Mutating a nanobody against a DUF3846 protein

The target is a DUF3846 domain-containing protein from Bacillota.

Target sequence: MKVVYVEPNKVAEIRNIDSGLKSMQKVVGGYIEAIYPFSDPVAIICNEEGKINSLELNRGLADDNGDLYEIIAGSFFICLARPDSEDFEGLTDELASKYLEIFKYPEVFMMENRKLVSLKWGKN

Starting nanobody, numbered sequentially along the chain: EVQLVESGGGLVQAGESLRLSCAASGSISSGGWMGWYRQPPGKQREGVAAINFRGHTWYAESVKGRFAISKANAKNTVYLQMNSLRPEDTAVYYCKVRRSINNYWGQGTQVTVSS

In silico complex, binder last:
Amino acid sequence: MKVVYVEPNKVAEIRNIDSGLKSMQKVVGGYIEAIYPFSDPVAIICNEEGKINSLELNRGLADDNGDLYEIIAGSFFICLARPDSEDFEGLTDELASKYLEIFKYPEVFMMENRKLVSLKWGKN
Amino acid sequence: EVQLVESGGGLVQAGESLRLSCAASGSISSGGWMGWYRQPPGKQREGVAAINFRGHTWYAESVKGRFAISKANAKNTVYLQMNSLRPEDTAVYYCKVRRSINNYWGQGTQVTVSS
């Protein structure tokens, strides 16, 4: 299935992975968690214990005000997760391009005036 | 484990409205979708409407403009407002919660729309 694959400190890439739980666990390096932060029918598949196991901080999620509410630790990927289906599926080309751009550049996280913020880096 | 309790089903006439409620028990991870499926008589179960923790909504085409999904965060409750009901909306309506990779289902509530 086609996914957007995101590693800490690296530019995101489009990748094809085998479907199924074992393949998804291998990609994130452990037990998986799915989160659904977007209006599109997609899921972020990440390591269930990434923050607990102190995996490297990867990308942030911001609310409508631009404030970070979540930081994903470790490698993750984005796949299709239709609300009317129980299965995870490969992204369409349109969704793959969209989320590749959203997560393209690696981020650095810091405290600024007691607020957690992120900066993108690694642009050409 | 998530337990789901639906209420608000019943018998109504075409053009009338119903409001379904689904109360979820227990703490579930944020980022899950909550919503409604329905199974019409003799047909497969189909998705109706869903809402995620950030308030994004999804609707099946057959119900857009007639149904509205909402949530009360403090009560872990999702509502489905069903307006302009039609006989083809007759079904058992199931609440569903998608928590991470798992799907949890209610026992269903009957909605019957007579002409």

Every structure and verdict here comes from computation, not from measurement.

What does N52S/R54L/S100K do to the starting binder, our first incumbent? Its N52 hydrogen-bonds to the target backbone at Y36 and F38, R54 rests against target P37 and Y69 and pairs with D64, and S100 bonds to target Y36 and the A34 backbone. The design is disfavored by the calculation. S52 has no stable partner, L54 loses the salt bridge, and K100 keeps its main-chain bond to Y36 but trades A34 for contact with target E33. The lost polar links probably contribute.

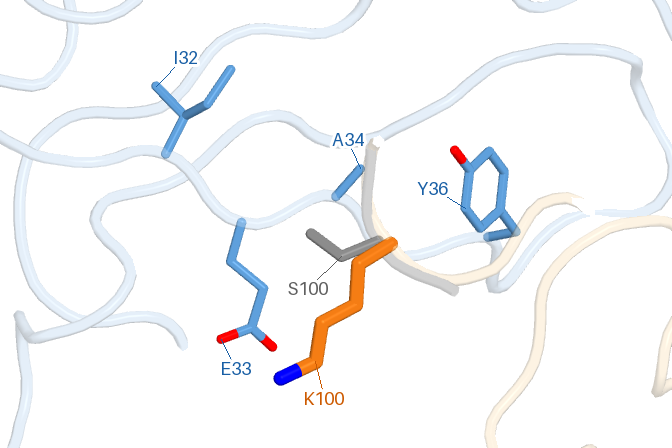
S100K is shown with the old side chain in gray, the new one in orange, and target I32, E33, A34 and Y36 in blue. Only one of the repeated predictions is pictured each time, with dashes for its possible hydrogen bonds; the text follows the consensus of the predictions, so the two can differ.

How does N52I/R98Y fare? Besides N52 and its backbone bonds, it replaces binder R98, which lies against target Y36, E86 and F88 and hydrogen-bonds to Y36 and the S85 and E86 backbone. It is predicted to diminish binding sharply. No reliable pose emerges, though disturbing two hydrogen-bonding sites at once is a plausible cause.

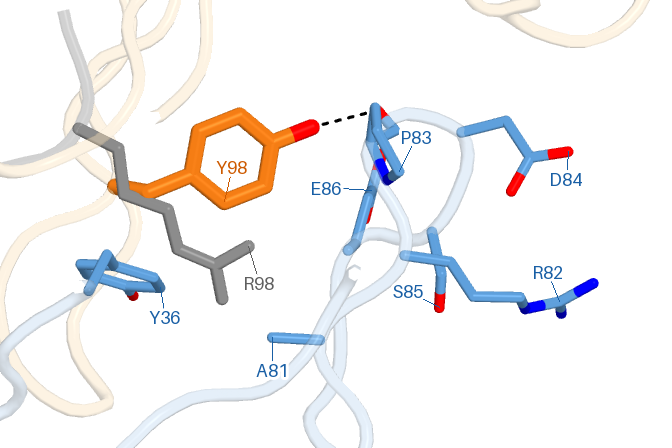
R98Y appears with target Y36 and residues A81 to E86.

What follows from H56M/W58Y, where binder H56 contacts target F38 and S39, and W58 covers target P83 and D84? The pair is expected to reduce affinity. Y58 keeps both partners and adds a hydrogen bond to D84, but M56 only grazes S39, and binder R98 loses its bond to target Y36. The added bond apparently cannot offset these losses and the smaller ring.

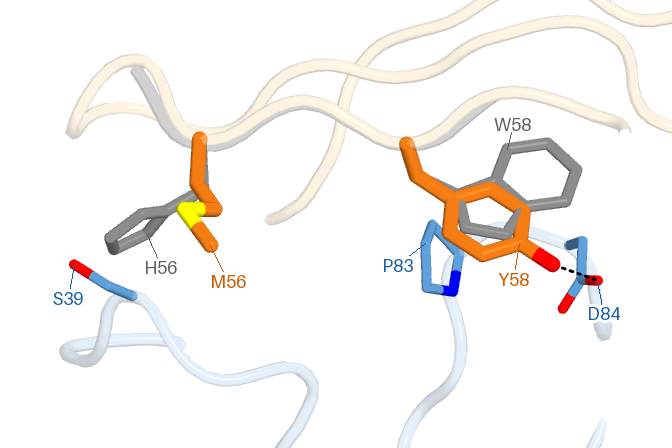
W58Y and H56M are shown near target S39, P83 and D84, with the old binder laid onto the new pose.

What happens with R98G/S100Y, at two CDR3 residues that both hydrogen-bond to target Y36? The calculation strongly disfavors it and cannot place the binder with confidence. Glycine removes a long side chain while tyrosine adds bulk beside the target strand at A34, and either could be responsible.

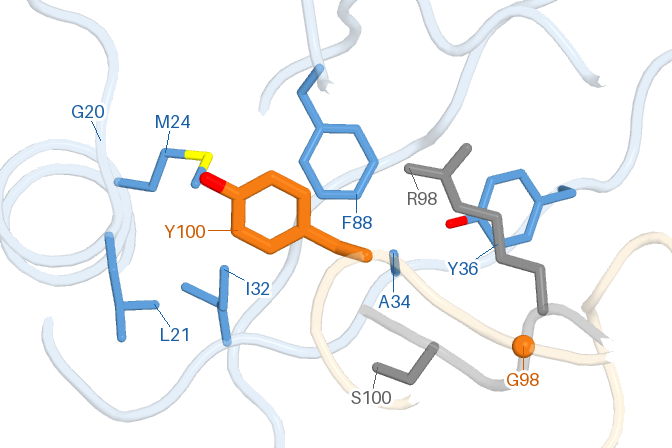
S100Y and R98G are laid onto the earlier pose, near target I32, A34, Y36 and F88.

How does H56Q/W58Y/R98M compare, given that the old residues meet the target at F38 and S39, at P83 and D84, and around Y36 and E86, respectively? It is expected to reduce affinity greatly. The pose is uncertain, and with three contact sites altered, no single mutation can be blamed.

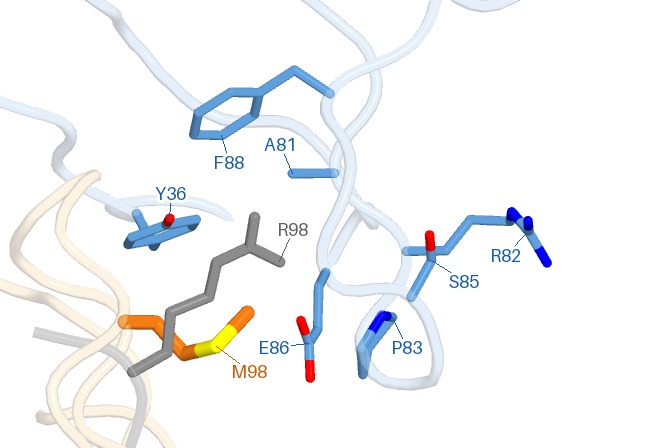
R98M is drawn with target Y36, S85, E86 and F88.

What if the design is K96T/R98M, pairing that methionine with a change at binder K96, which lightly touches target P83 and S85? This is predicted to diminish binding severely, again without a dependable pose. Removing two positive charges near the target's acidic D84 to E86 stretch may be costly in this incumbent.

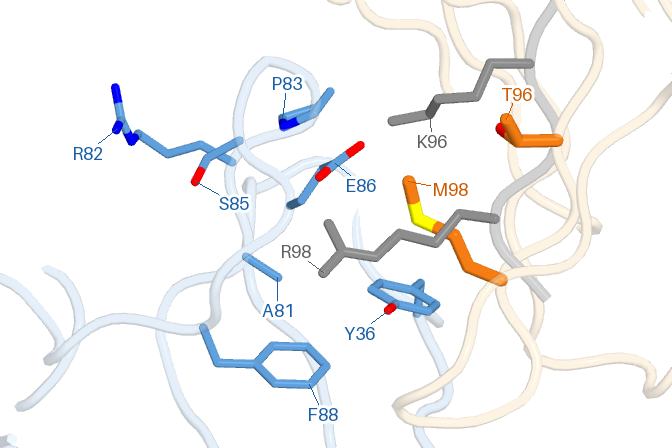
R98M and K96T appear beside target Y36, P83, S85 and E86.

Where does A50P/R98H land, changing binder A50, which just reaches target P83, along with R98 at target Y36 and E86? It is heavily disfavored by the calculation. The new contacts cannot be trusted, but proline could distort the binder's strand, and histidine may not reach arginine's partners.

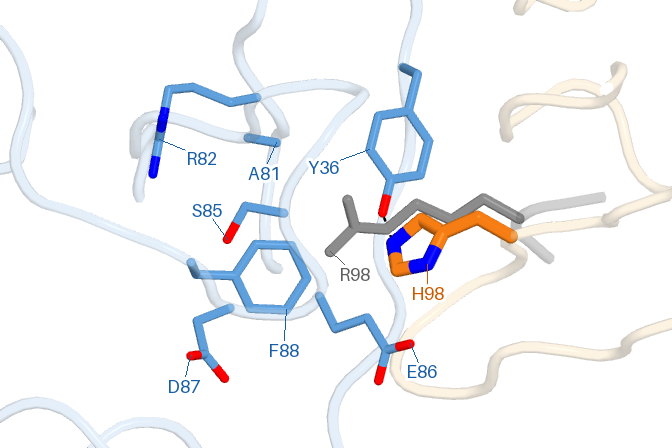
R98H is shown among target Y36, S85, E86 and F88.

What is the effect of N52D/F53L/R54D in CDR2, where N52 bonds to the target backbone, F53 leans on target P37, and R54 pairs with target D64? The design is expected to reduce affinity. D52 merely brushes target S39, while L53 and D54 make no lasting contact. The loop seems to disengage, perhaps because two new carboxylates suit a surface near D64 poorly.

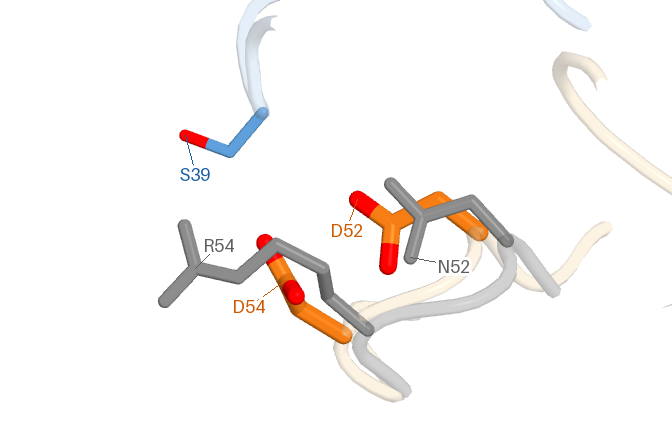
R54D and N52D are shown with target S39, the old binder superimposed on the new pose.

What comes of G32S/I101G, when binder G32 skims target Y36 and I101 nestles against target I32 and F88? It is predicted to diminish binding greatly, and the pose is unresolved. Glycine leaves no side chain to cover that hydrophobic pair, a likely cost, although G32S may contribute.

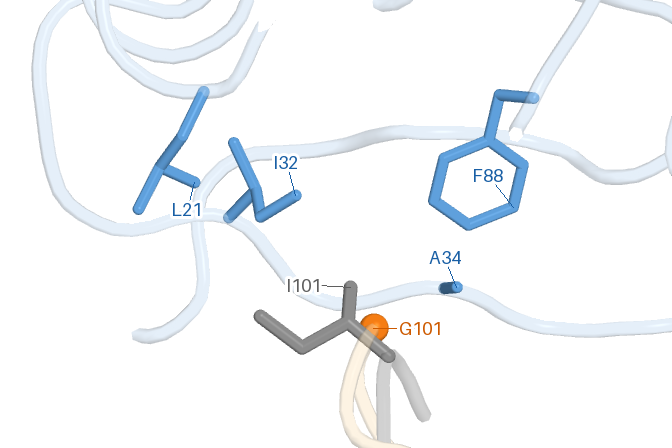
I101G is drawn with target L21, I32, A34 and F88.

How does F53V/S100D/I101W do, replacing the binder residues at target P37, at A34 and Y36, and at I32 and F88? The calculation disfavors it by a wide margin and gives no credible pose. Tryptophan may be too large for isoleucine's place, and aspartate cannot donate a hydrogen bond as serine can.

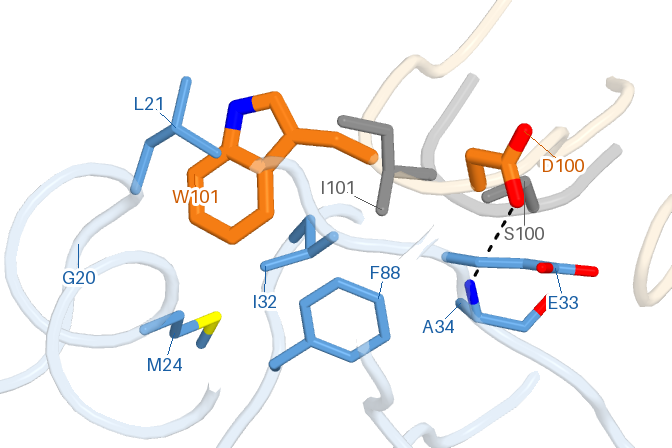
I101W and S100D appear near target I32, E33, A34 and F88.

What about S100F/N103K, where binder S100 bonds to target A34 and Y36, and N103 sits against target E86? It is expected to reduce affinity steeply, with no firm placement of the binder. Lysine could in principle complement E86, but phenylalanine removes serine's hydroxyl and may crowd the target strand.

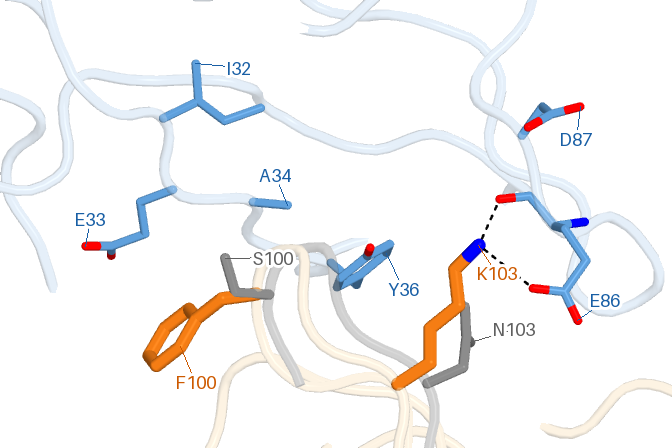
S100F and N103K are shown with target A34, Y36, E86 and D87.

What does G31L/H56T bring, with binder G31 at the edge of target Y36 and H56 against target F38 and S39? It is predicted to boost binding greatly and becomes the incumbent. L31 only skims Y36, and T56 only skims S39. Elsewhere, binder W33 gains target P41, I101 gains target E33, and N103 bonds to the target's E86 backbone, while R98 loses its Y36 bond. The mutated residues' own contacts do not explain the gain, which may reflect a resettling of the interface.

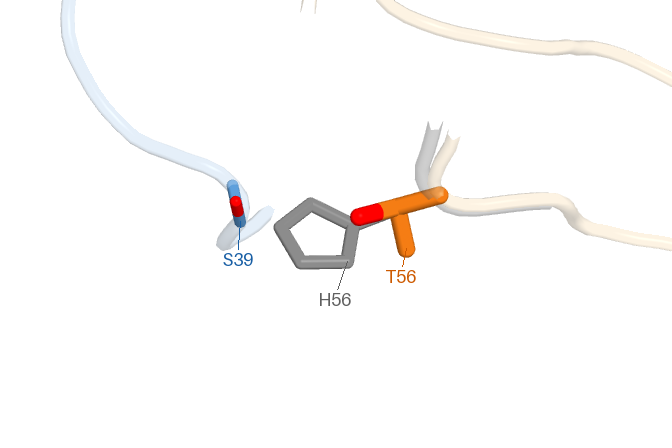
H56T is shown beside target S39, with the old binder overlaid on the new pose.

How does this incumbent respond to W33V/W58L, whose tryptophans cover target P41 and P83, and P83 and D84, respectively? The design is strongly disfavored by the calculation and has no reliable pose. Broad aromatic rings stack well on proline, and two smaller aliphatic side chains probably leave P83 poorly covered.

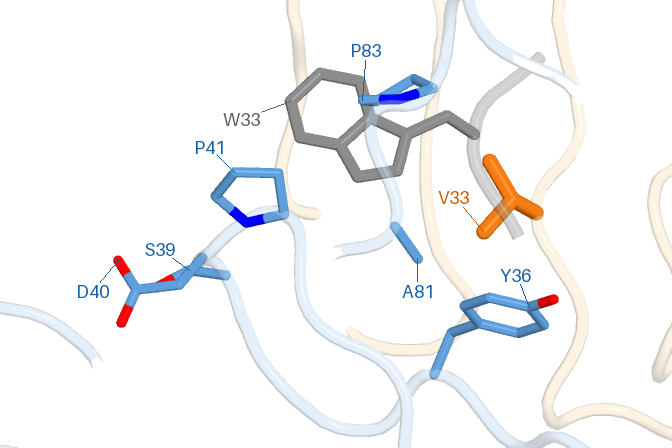
W33V is drawn with target Y36, P41, A81 and P83.

What results from F53V/R54K/R98Q? Here binder F53 contacts target P37, R54 meets target S39 and pairs with D64, and R98 lies on target Y36 and F88 while bonding to the S85 and E86 backbone. The design is expected to enhance affinity and is carried forward. V53 grazes Y36, K54 rests on target F38 and S39, and Q98 both touches and hydrogen-bonds to Y36. Binder W33 and T56 gain bonds to the target backbone at A81 and S39, while binder Y37 loses its P83 bond and N103 leaves E86. The new bonds may outweigh the losses, and neither arginine is indispensable in this setting.

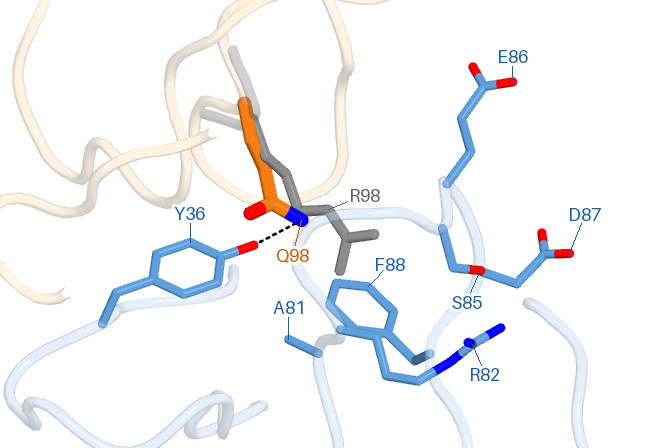
R98Q appears with target Y36, S85, E86 and F88.

What happens when K54R/W58Y restores the arginine beside target F38 and S39 and changes the ring over target P83 and D84? It is predicted to diminish binding markedly. R54 regains target P37 and the D64 salt bridge, and Y58 keeps both partners. However, binder Y37 loses its bonds to the target's D84 and S85 backbone, and binder W105 leaves E86. A loosened hold on that loop is the likely cost. Both earlier designs containing W58Y also lose, though none isolates it.

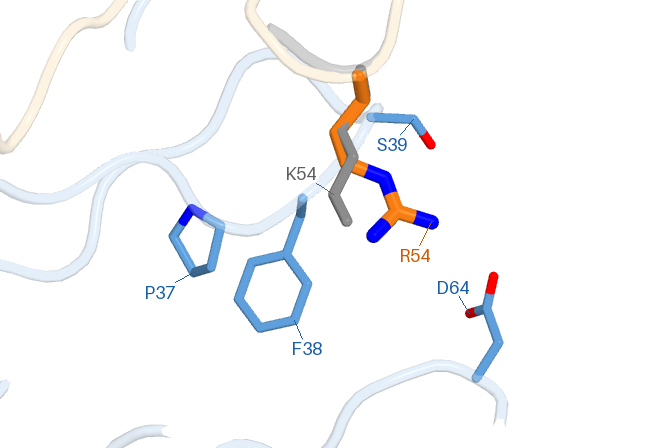
K54R is shown with target P37, F38, S39 and D64.

How does K54F/Q98M compare, putting nonpolar side chains where binder K54 meets target F38 and S39 and Q98 bonds to target Y36? Predicted binding is essentially unchanged, so the incumbent stays. F54 adds target P37, and M98 touches Y36 without the hydrogen bond. Binder Y37 and K96 gain bonds to the target's P83 backbone as W33 and T56 lose theirs to A81 and S39. These exchanges seem to cancel, suggesting that the earlier results with M98 depend on the surrounding sequence.

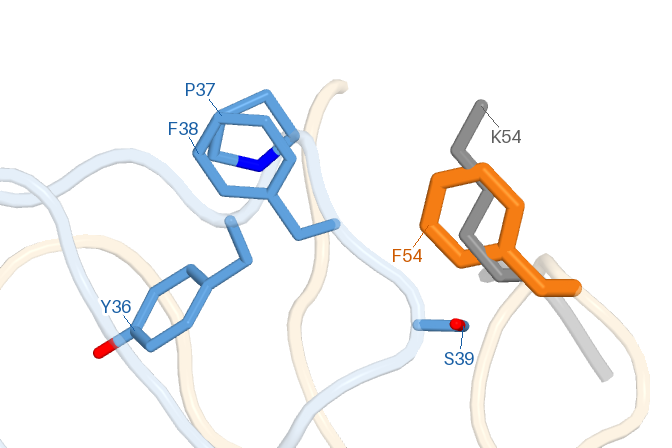
K54F is drawn beside target Y36, P37, F38 and S39.

What does S29D/S30R do in CDR1, where S29 has no stable partner and S30 lightly touches target A34, I35 and Y36? It is favored by the calculation and takes over as incumbent. R30 forms a salt bridge with target E33 and lies against I35, and binder N103 recovers contact with target E86. D29 still has no stable partner, so R30 is the likelier contributor, although the two are not tested separately.

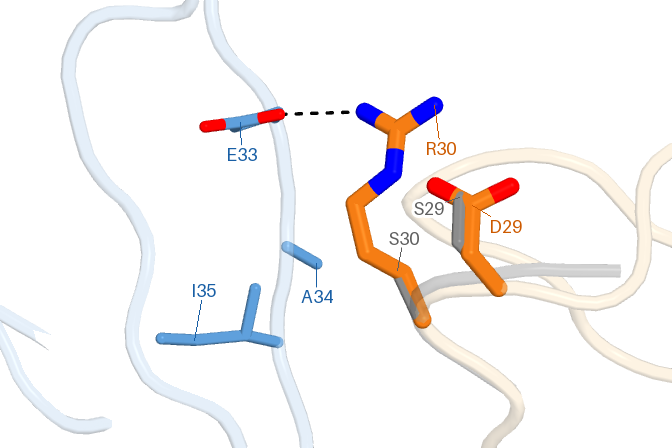
S30R and S29D appear with target E33, A34 and I35.

What is the outcome of N52P/T56Q, at two binder residues that now both hydrogen-bond to the backbone of target S39? The pair is expected to reduce affinity. P52 makes no lasting contact, Q56 only brushes S39, and binder Y37 lets go of target D84 and S85. Proline has no hydrogen-bond donor and glutamine may be too long, so this site seems to suit short polar groups.

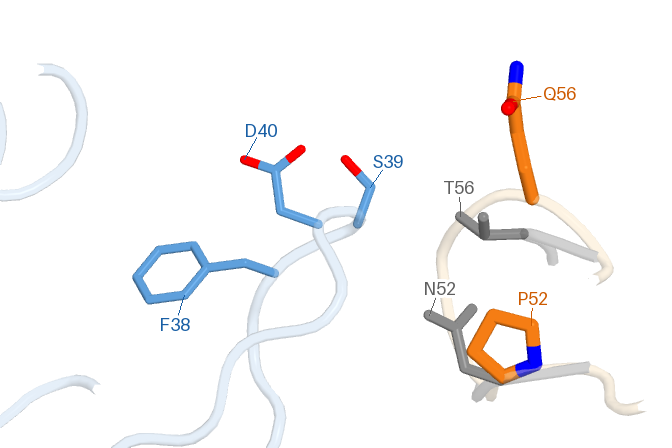
N52P and T56Q are shown near target F38, S39 and D40.

How does G32E/K54N fare, with binder G32 just reaching target Y36 and K54 resting on target F38 and S39? The calculation strongly disfavors it, leaving the incumbent in place. Without a trustworthy pose the cause is uncertain, but both designs that replace G32 lose heavily, hinting that CDR1 needs glycine's small size or flexibility.

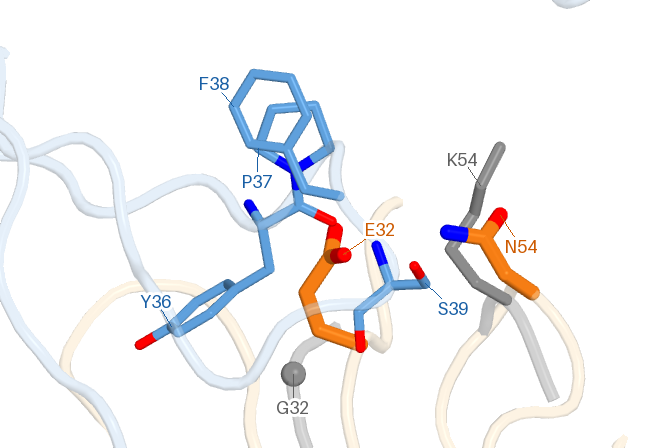
K54N and G32E are drawn with target Y36, P37, F38 and S39.

The best design overall carries S29D/S30R/G31L/F53V/R54K/H56T/R98Q and is expected to enhance affinity greatly over the start.

Final sequence: EVQLVESGGGLVQAGESLRLSCAASGSIDRLGWMGWYRQPPGKQREGVAAINVKGTTWYAESVKGRFAISKANAKNTVYLQMNSLRPEDTAVYYCKVQRSINNYWGQGTQVTVSS

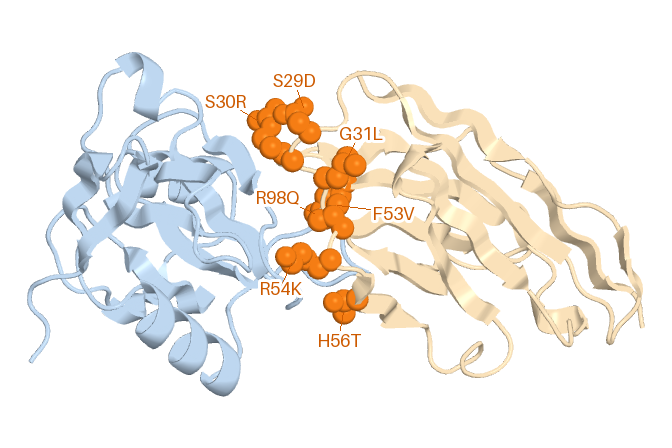
The final complex shows the target in pale blue and the binder in pale orange, with side chains that differ from the start as orange spheres.

Against this target, the predictions favor a binder that holds three neighboring patches. At the target's A81 to E86 loop, they favor large aromatics: binder W33 and W58 around P83, framework Y37 bonding to the D84 and S85 backbone, and W105 joining N103 against E86. At target F38 and S39, they favor short polar side chains, binder N52 and T56, that bond to the backbone. Binder position 54 accepts lysine or, together with M98, phenylalanine, and a salt bridge to target D64 is unnecessary.

Along the target's I32 to Y36 stretch, the predictions favor a positive binder R30 opposite E33, a small hydroxyl-bearing S100 at the A34 backbone, and a medium-sized hydrophobic I101 against I32 and F88. Binder position 98 lies on target Y36, where glutamine or methionine serves in the later designs.

The changes to avoid, each inferred from designs with several mutations, are shrinking the binder's W33 or W58, replacing G32 or N52, putting bulk or charge at 100, making 101 much larger or smaller, and adding acidic residues to CDR2.